# Fitting a minibinder to a SIMPL domain

A binder facing a mixed surface has to cover greasy side chains without stranding polar groups away from water. This site on a bacterial SIMPL domain-containing protein poses just that problem. A helix displays alanine, leucine and phenylalanine, while nearby strand and loop segments mix hydrophobic residues with acidic ones.

The target sequence: MIAAAALLLSAPLFAQEKNFIDQPYLEVNGRAEMEVAPDEIYVRITINEQDSKGKVTVLQQEKDMVRRLKDLGIDVEKKLVVQDMSSDLFKRKDVSTSKTYQLEVNSATQLAHVFQALQAVGISDASIERTDVSNMDELRQQVRAAAAKAAQQNAQVLASALGQKAGKALFVQDYSYSARPYANIMMAKSAVMDMATEATAAPTLEFEKIKIEHSVMVRFVLE

The starting minibinder, 83 residues long: SDSYVRLRVRGGRSISMPARPEALSNPENRENFYIIAAFLFRSATRKGRPAELEVYDAETDERRVREVESEDEIRRFLERVAS

A model of the two together, with the target as the first chain:
């Protein structure tokens, strides 16, 4: 007598999705991107005694490398960091000493001079680990703001085509830098931010630019 | 955009220099480009990735791309543009 009434009341609670926007609106994407020349280039350098067949110690090659880097005007105390030291000493009793460094370089011309110096010391194990921009966080915020502005401009284009206007923003979905939005709405015009020109004394070489991009989805009042 | 010479590793990094006459005629610019390009080429070869030499002429809007198989090809190209 009691159990049947309680079961009937619980079933309808999951009827429908609700749209929390009770007025006409536009849903648009905004995307922006910027390309920036890196001013921080990180080189991984490995010295291994086996490369000289034991003729030159890691310590001697390190001294020679540091001297040449200083001669290039590099502040090695700030720019050169030991990342790792490894040895097979405990494995097989044959000794192999190696040492790995990270060097910060600030231009493509400086990078060329560093590679030339490494070759002169007999160091052949080097790689470009990563590149970065010293004001990356500031640039990311600028791209984020440009993405929102692009969404606003896209909404105005759509609204104007209907003889209407885009009003205030009602909802913003801010995607992470690593996430690409998936949407079935009209693709938005991308904004491209242009960086200032290089200094006239800069080297003529250009290392590959870093791309910064950001996307948002915005719902605007449709008036 | 300006004319350029570029060495690109497919799926990897690239180095470019302007192809303006004053840039191409400067032996220091060519040597610095070669040093980095040869390094990228050697790294690409160890990883089994193709490397390409790209030349873009902004006046004609022509782009020529050629896969390079040796450091000598890069050096010979740079010697040719210096003449």
């Amino acid at each position: 007598m009691i159990a049947a009434a309680a079961l009937l009341l619980s079933a309808p609670l999951f009827a429908q999705e609700k749209n929390f926007i009770d007025q006409p609106y536009l849903e648009v994407n905004g995307r922006a991107e910027m390309e920036v020349a890196p001013d921080e280039i990180y080189v991984r350098i490995t010295i291994n005694e086996q490369d000289s067949k034991g003729k030159v110690t890691v310590l001697q090659q390190e001294k020679d490398m540091v001297r040449r880097l200083k001669d290039l005007g590099i502040d090695v105390e700030k720019k050169l960091v030991v990342q790792d030291m490894s040895s097979d000493l405990f494995k097989r009793k044959d000794v192999s000493t190696s040492k790995t460094y990270q060097l910060e370089v600030n231009s493509a011309t400086q990078l060329a001079h560093v590679f030339q110096a490494l070759q002169a010391v007999g160091i052949s194990d080097a790689s470009i680990e990563r590149t970065d921009v010293s004001n990356m966080d500031e640039l990311r915020q600028q791209v984020r703001a440009a993405a929102a502005k692009a969404a606003q401009q896209n909404a105005q284009v759509l609204a104007s085509a209907l003889g209407q206007k885009a009003g205030k923003a009602l909802f913003v979905q801010d995607y992470s830098y690593s996430a690409r939005p998936y949407a079935n709405i009209m693709m938005a015009k991308s904004a491209v931010m242009d960086m200032a020109t290089e200094a006239t004394a800069a080297p003529t070489l250009e290392f590959e630019k870093i791309k910064i991009e950001h996307s948002v989805m915005v719902r605007f009042v449709l008036e | 955009s300006d004319s350029y010479v570029r060495l690109r590793v497919r799926g990897g990094r690239s180095i470019s220099m302007p192809a303006r006459p004053e840039a191409l005629s400067n032996p220091e610019n060519r040597e610095n480009f070669y040093i980095i390009a040869a390094f990228l080429f050697r790294s690409a070869t160890r990883k089994g990735r193709p490397a390409e030499l790209e030349v873009y002429d902004a006046e004609t809007d022509e782009r020529r791309v050629r896969e390079v198989e040796s450091e000598d090809e890069i050096r010979r190209f740079l010697e040719r543009v210096a003449s």

The binder meets the target with its second strand and second helix. The strand runs along the target loop from T204 to E208, and the helix lies against target residues including A112, F115 and I128. Every residue numbered above 100 here belongs to the target.

Each step makes a swap in the best design so far, called the reference. All structures and binding outcomes are computed, not measured, and may be mistaken.

## Step 1: I36K

Predicted binding strength for the I36K variant seems far lower than for the reference. On the binder's helix, I36 nestles against the target's A108, L111 and A112. With lysine there, no reliable bound arrangement emerges, probably because this nonpolar patch offers a charge no partner. Isoleucine stays.

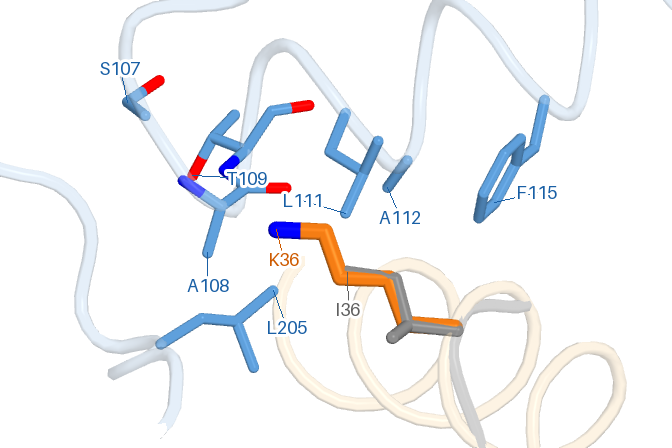
I36K laid onto the earlier pose, with the old side chain gray, the new one orange and target residues, including A108, L111 and A112, blue. These views use one predicted model apiece and draw its polar contacts as dashes; some don't hold up in repeat predictions, and the text doesn't count them.

## Step 2: I36D

Predicted binding to the target after I36D: sharply reduced, tentatively. Aspartate brings the opposite charge to the same patch, and the binder again cannot be placed with confidence. Burying a charge of either sign looks costly, and I36 is kept.

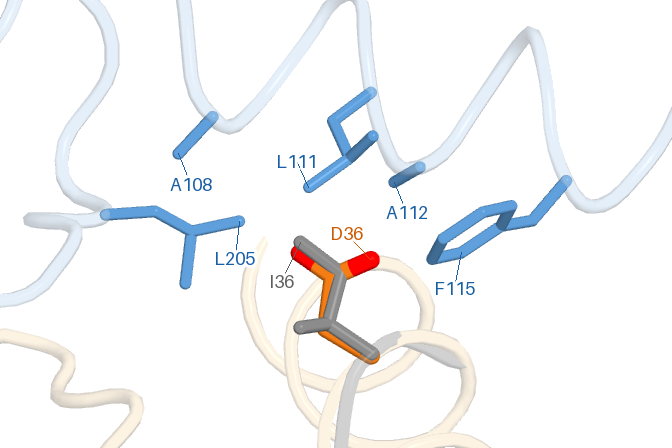
I36D laid onto the earlier pose, beside target A108, L111, A112 and F115.

## Step 3: N32I

The N32I variant probably binds less strongly, as modelled. N32, a helical turn from I36, touches target A112, whereas isoleucine reaches M187 and L205. The binder shifts, gaining a hydrogen bond from R13 to the target's I128 backbone but losing the S16–E206 backbone bond and the I15–F207 and P18–T204 contacts. The new packing seems to come at the strand's expense, so the swap is dropped.

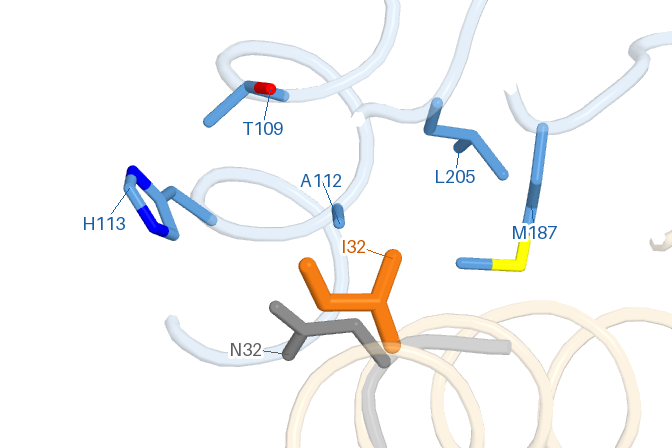
N32I with target A112, M187 and L205.

## Step 4: N32V

Computed affinity for the target following N32V decreases greatly against the reference. The asparagine's contact with target A112 gives way to a complex too uncertain to interpret. Valine is nonpolar and a poor helix former, and either could matter. The starting design remains the reference.

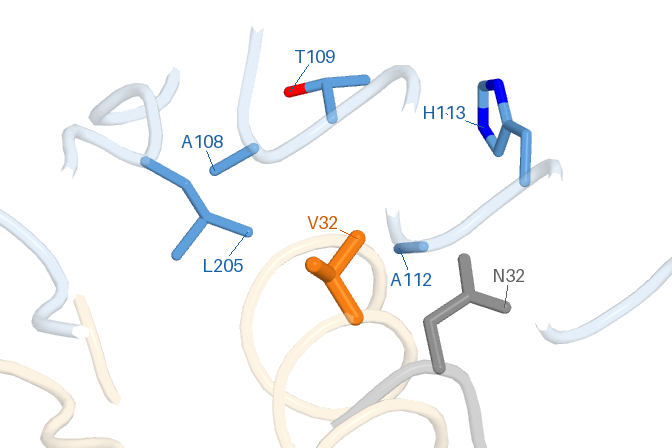
N32V with target T109, A112 and H113.

## Step 5: R13H

R13H on the target: a probable improvement in predicted binding. On the binder's strand, arginine simply rests against target I128. Histidine keeps that contact, hydrogen bonds to the I128 backbone and also touches F207. A compact ring with polar nitrogens plausibly suits a spot where backbone and hydrophobic side chains meet.

Elsewhere, binder R46 gains a salt bridge with target D125, while I36 loses touch with A108. The R13H variant becomes the reference.

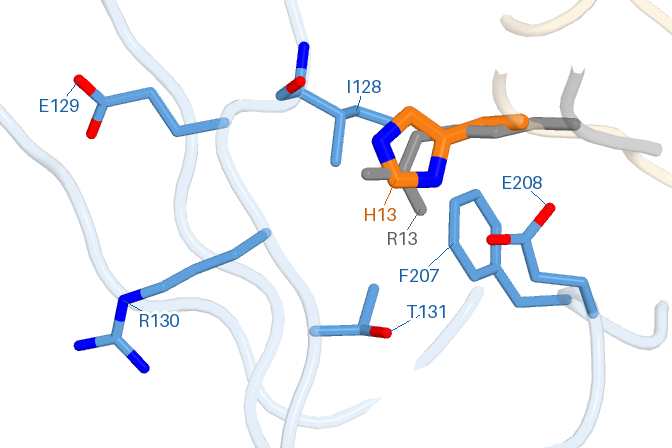
R13H with target I128, R130, F207 and E208.

## Step 6: I15Y

Modelled binding strength for I15Y seems much lower than for the reference. Binder I15 sits mid-strand against the target's L205 and F207. Tyrosine leaves no trustworthy pose, perhaps because its large ring and hydroxyl cannot fit between the chains. The swap is discarded.

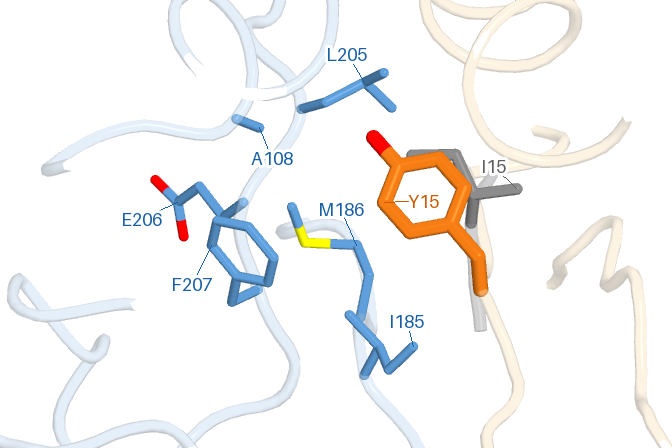
I15Y with target L205, E206 and F207.

## Step 7: I15V

Expected binding after I15V: reduced, tentatively. Valine, a carbon smaller, still touches target L205 but falls short of F207. The binder also loses the I36–F115 contact and the R46–D125 salt bridge. Together with tyrosine, this suggests a position with a narrow size tolerance, and I15 stays.

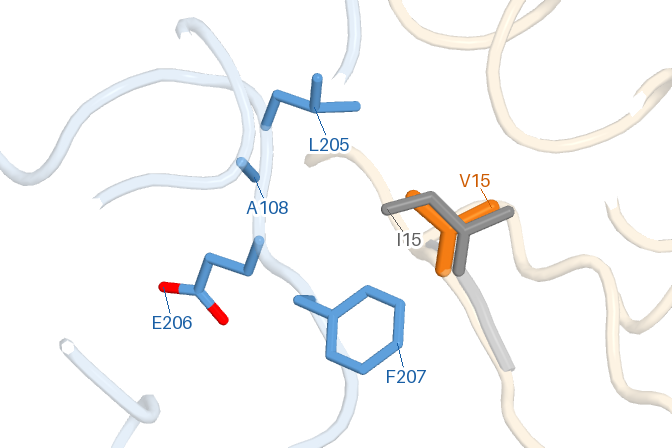
I15V with target A108, L205 and F207.

## Step 8: F33L

The F33L variant is predicted to bind about as strongly as the reference. On the binder's helix, leucine takes over phenylalanine's contact with target L205, so the ring appears dispensable. The pose shifts, adding binder–target contacts E22–P203, I36–A108 and F39–L118 while losing I35–F115 and the S16–E206 backbone bond. With no net gain, F33 is retained.

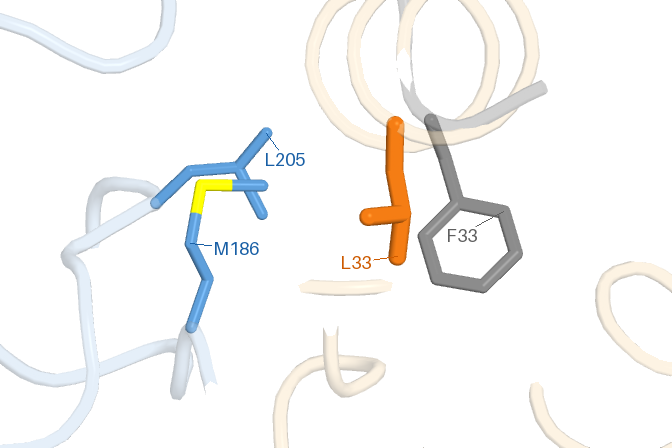
F33L with target M186 and L205.

## Step 9: R42Q

Predicted affinity following R42Q is roughly maintained. R42 on the binder's helix hydrogen bonds to target Q119, while glutamine finds no lasting partner. Binder I36 picks up A108 and F207, and R46 sits less closely against D125. The lost bond may be worth little, or the new packing may offset it. The reference is unchanged.

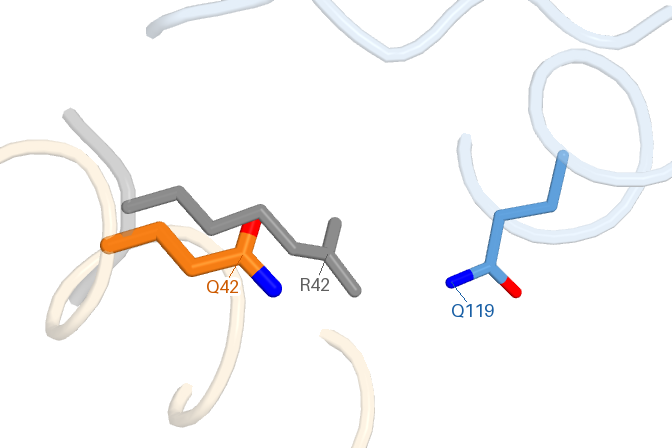
R42Q with target Q119.

## Step 10: R46M

R46M on the target: a probable wash in computed binding. R46, further along the binder's helix, lies against target D125, forms a salt bridge with it and hydrogen bonds to the A126 backbone. Methionine gives all this up, while I36 regains A108. Exposed salt bridges often add little because water competes for both partners, which may apply here. The swap is not carried forward.

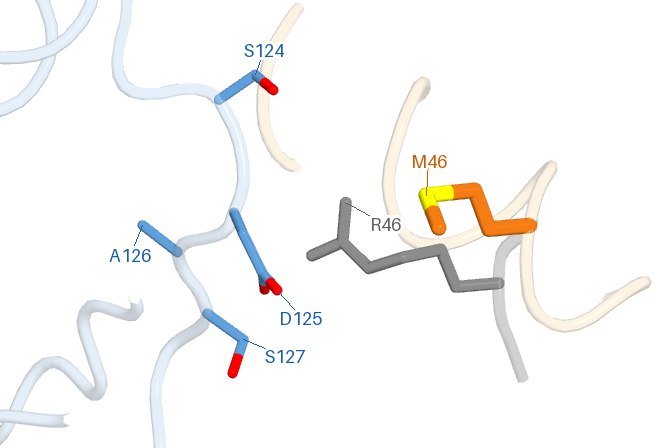
R46M with target S124, D125 and A126.

## Step 11: R42W

Predicted binding strength for R42W seems lower than for the reference. Tryptophan loses the bond to target Q119 and settles on nothing else. Glutamine loses that bond without penalty, so a likelier cause is the bulky ring disturbing the helix's fit: binder I36 parts from F115, and R46 loosens against D125. R42 stays.

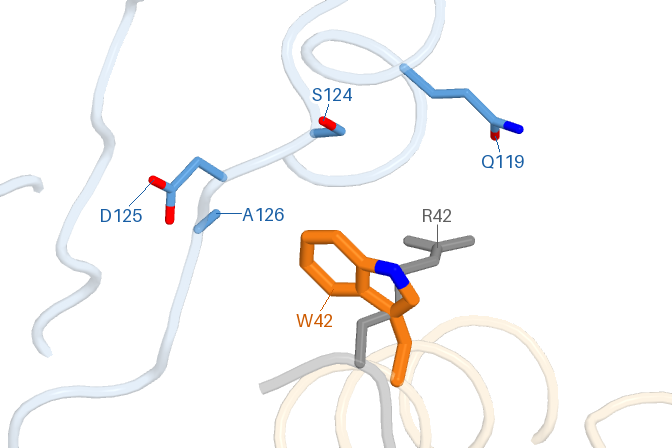
R42W with target Q119, S124 and D125.

## Step 12: R46K

Modelled binding after R46K: essentially unchanged, tentatively. Lysine keeps the positive charge but holds none of arginine's contacts with target D125 and A126. As with methionine, those interactions appear to contribute little. The reference still carries only R13H.

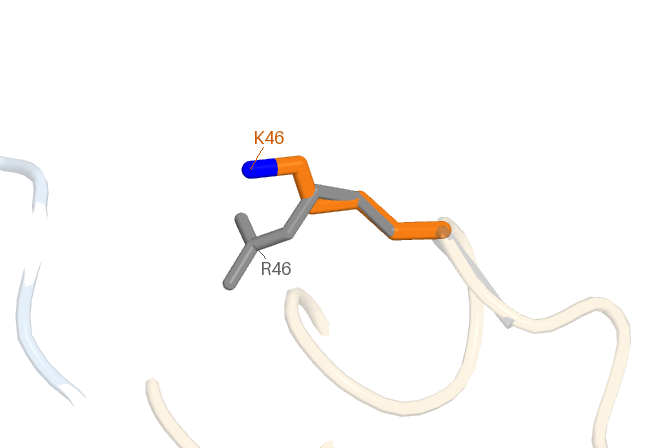
R46K, with the old binder laid onto the new pose and no target residue near enough to draw.

## Step 13: S16T

The S16T variant probably binds more strongly, according to the prediction. Serine and threonine make the same backbone hydrogen bond with target E206, so the differences lie nearby. Binder H13 now touches R130, M17 meets L205 as I15 leaves it, and R20 hydrogen bonds to the P203 backbone.

Threonine branches close to the backbone and favors extended conformations, so it may steady the strand against the target loop. S16T joins R13H in the reference.

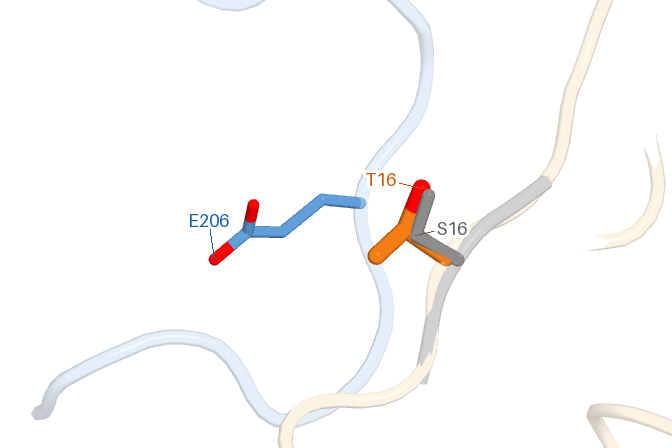
S16T with target E206.

## Step 14: P18I

Computed affinity following P18I holds about level with the new reference. Binder P18 rests on target T204. Isoleucine, which has the backbone NH that proline lacks, instead pairs with the E206 backbone and touches E208. The binder shifts: R6 and R20 form salt bridges with E208 and E206, and M17 reaches F207, but H13 lets go of R130 and E208. The changes seem to cancel, and P18 stays.

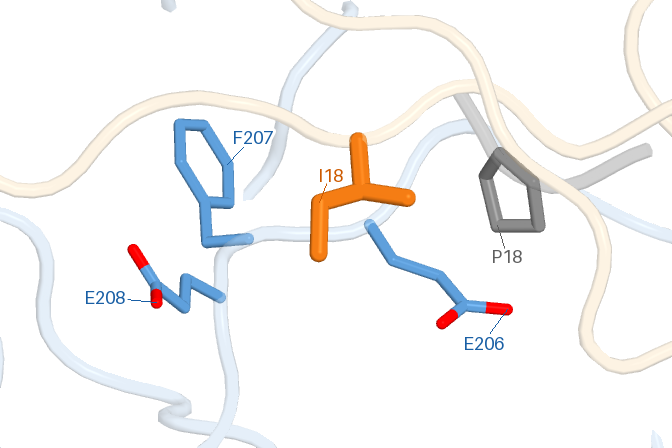
P18I with target E206, F207 and E208, the old binder laid onto the new pose.

## Step 15: L40F

L40F on the target: a probable impairment of predicted binding. L40 on the binder's helix touches target I128, and phenylalanine reaches I185 as well. The pose moves, bringing binder N32 to Q116 and L205, while H13 trades R130 and E208 for a bond to the I128 backbone. The larger ring may push the binder into a poorer overall fit. Leucine is kept.

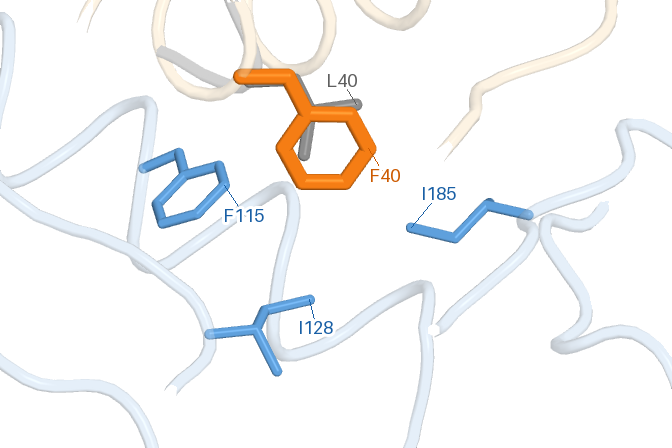
L40F with target F115, I128 and I185.

## Step 16: N32L

Expected binding strength for N32L seems far lower than for the reference. The side chain leaves target A112 for L205. Binder R8 gains a salt bridge with E208, but H13 and S14 lose hydrogen bonds to that residue.

Leucine forms helices readily, so poor helix propensity cannot explain all the swaps here. A small polar side chain may simply suit this spot better than a greasy one, though the contacts do not show why. N32 stays.

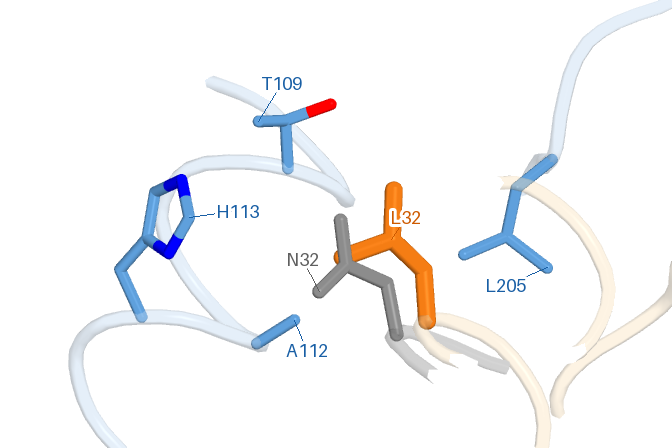
N32L with target A112, H113 and L205.

## Step 17: I15V alongside S16T

Predicted binding after I15V, now with threonine next door: reduced, tentatively. In this reference, binder I15 touches target F207, whereas valine touches only L205. H13 moves onto F207 and S14 gains a backbone pairing with E208, but H13's packing against R130 and E208 goes, as does another S14–E208 hydrogen bond. Valine misses F207 in both backgrounds, suggesting that isoleucine's reach matters. The swap is dropped.

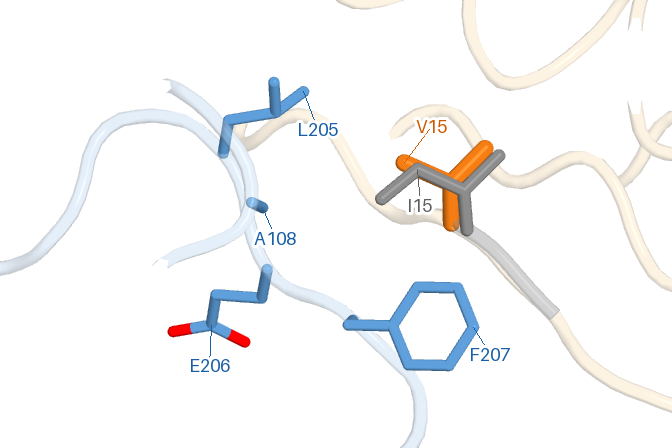
I15V with target L205, E206 and F207.

## The resulting design: R13H and S16T

The best design carries R13H and S16T, both on the binder's second strand. It is predicted to bind far better than the start, with a confidently modelled interface.

Its sequence: SDSYVRLRVRGGHSITMPARPEALSNPENRENFYIIAAFLFRSATRKGRPAELEVYDAETDERRVREVESEDEIRRFLERVAS

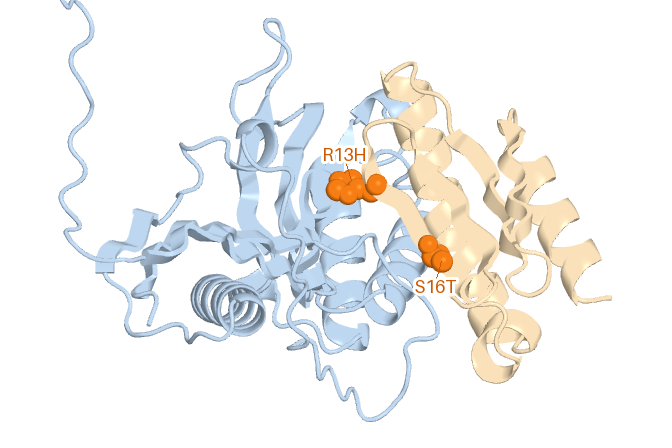
The whole complex, with the target pale blue, the binder pale orange and the R13H and S16T side chains as orange spheres.

## What this target wants

The predictions favor a binder strand that hydrogen bonds along the target loop at E206 and E208. On that strand, they prefer a compact, polar histidine at 13 near target I128 and R130, isoleucine at 15 to reach F207, and a strand-forming threonine at 16.

On the binder's helix, they favor hydrophobic I36 against target A108, L111, A112 and F115, with asparagine at 32 and leucine at 40. Either phenylalanine or leucine at 33 covers target L205. Binder I35 and F39 also line the interface, though neither is tested. The polar contacts of R42 and R46 appear optional, and position 18 accepts proline or isoleucine.

The predictions argue against charge at binder position 36, aliphatic replacements at 32, a smaller or much larger side chain at 15, and bulky aromatic rings at 40 or 42.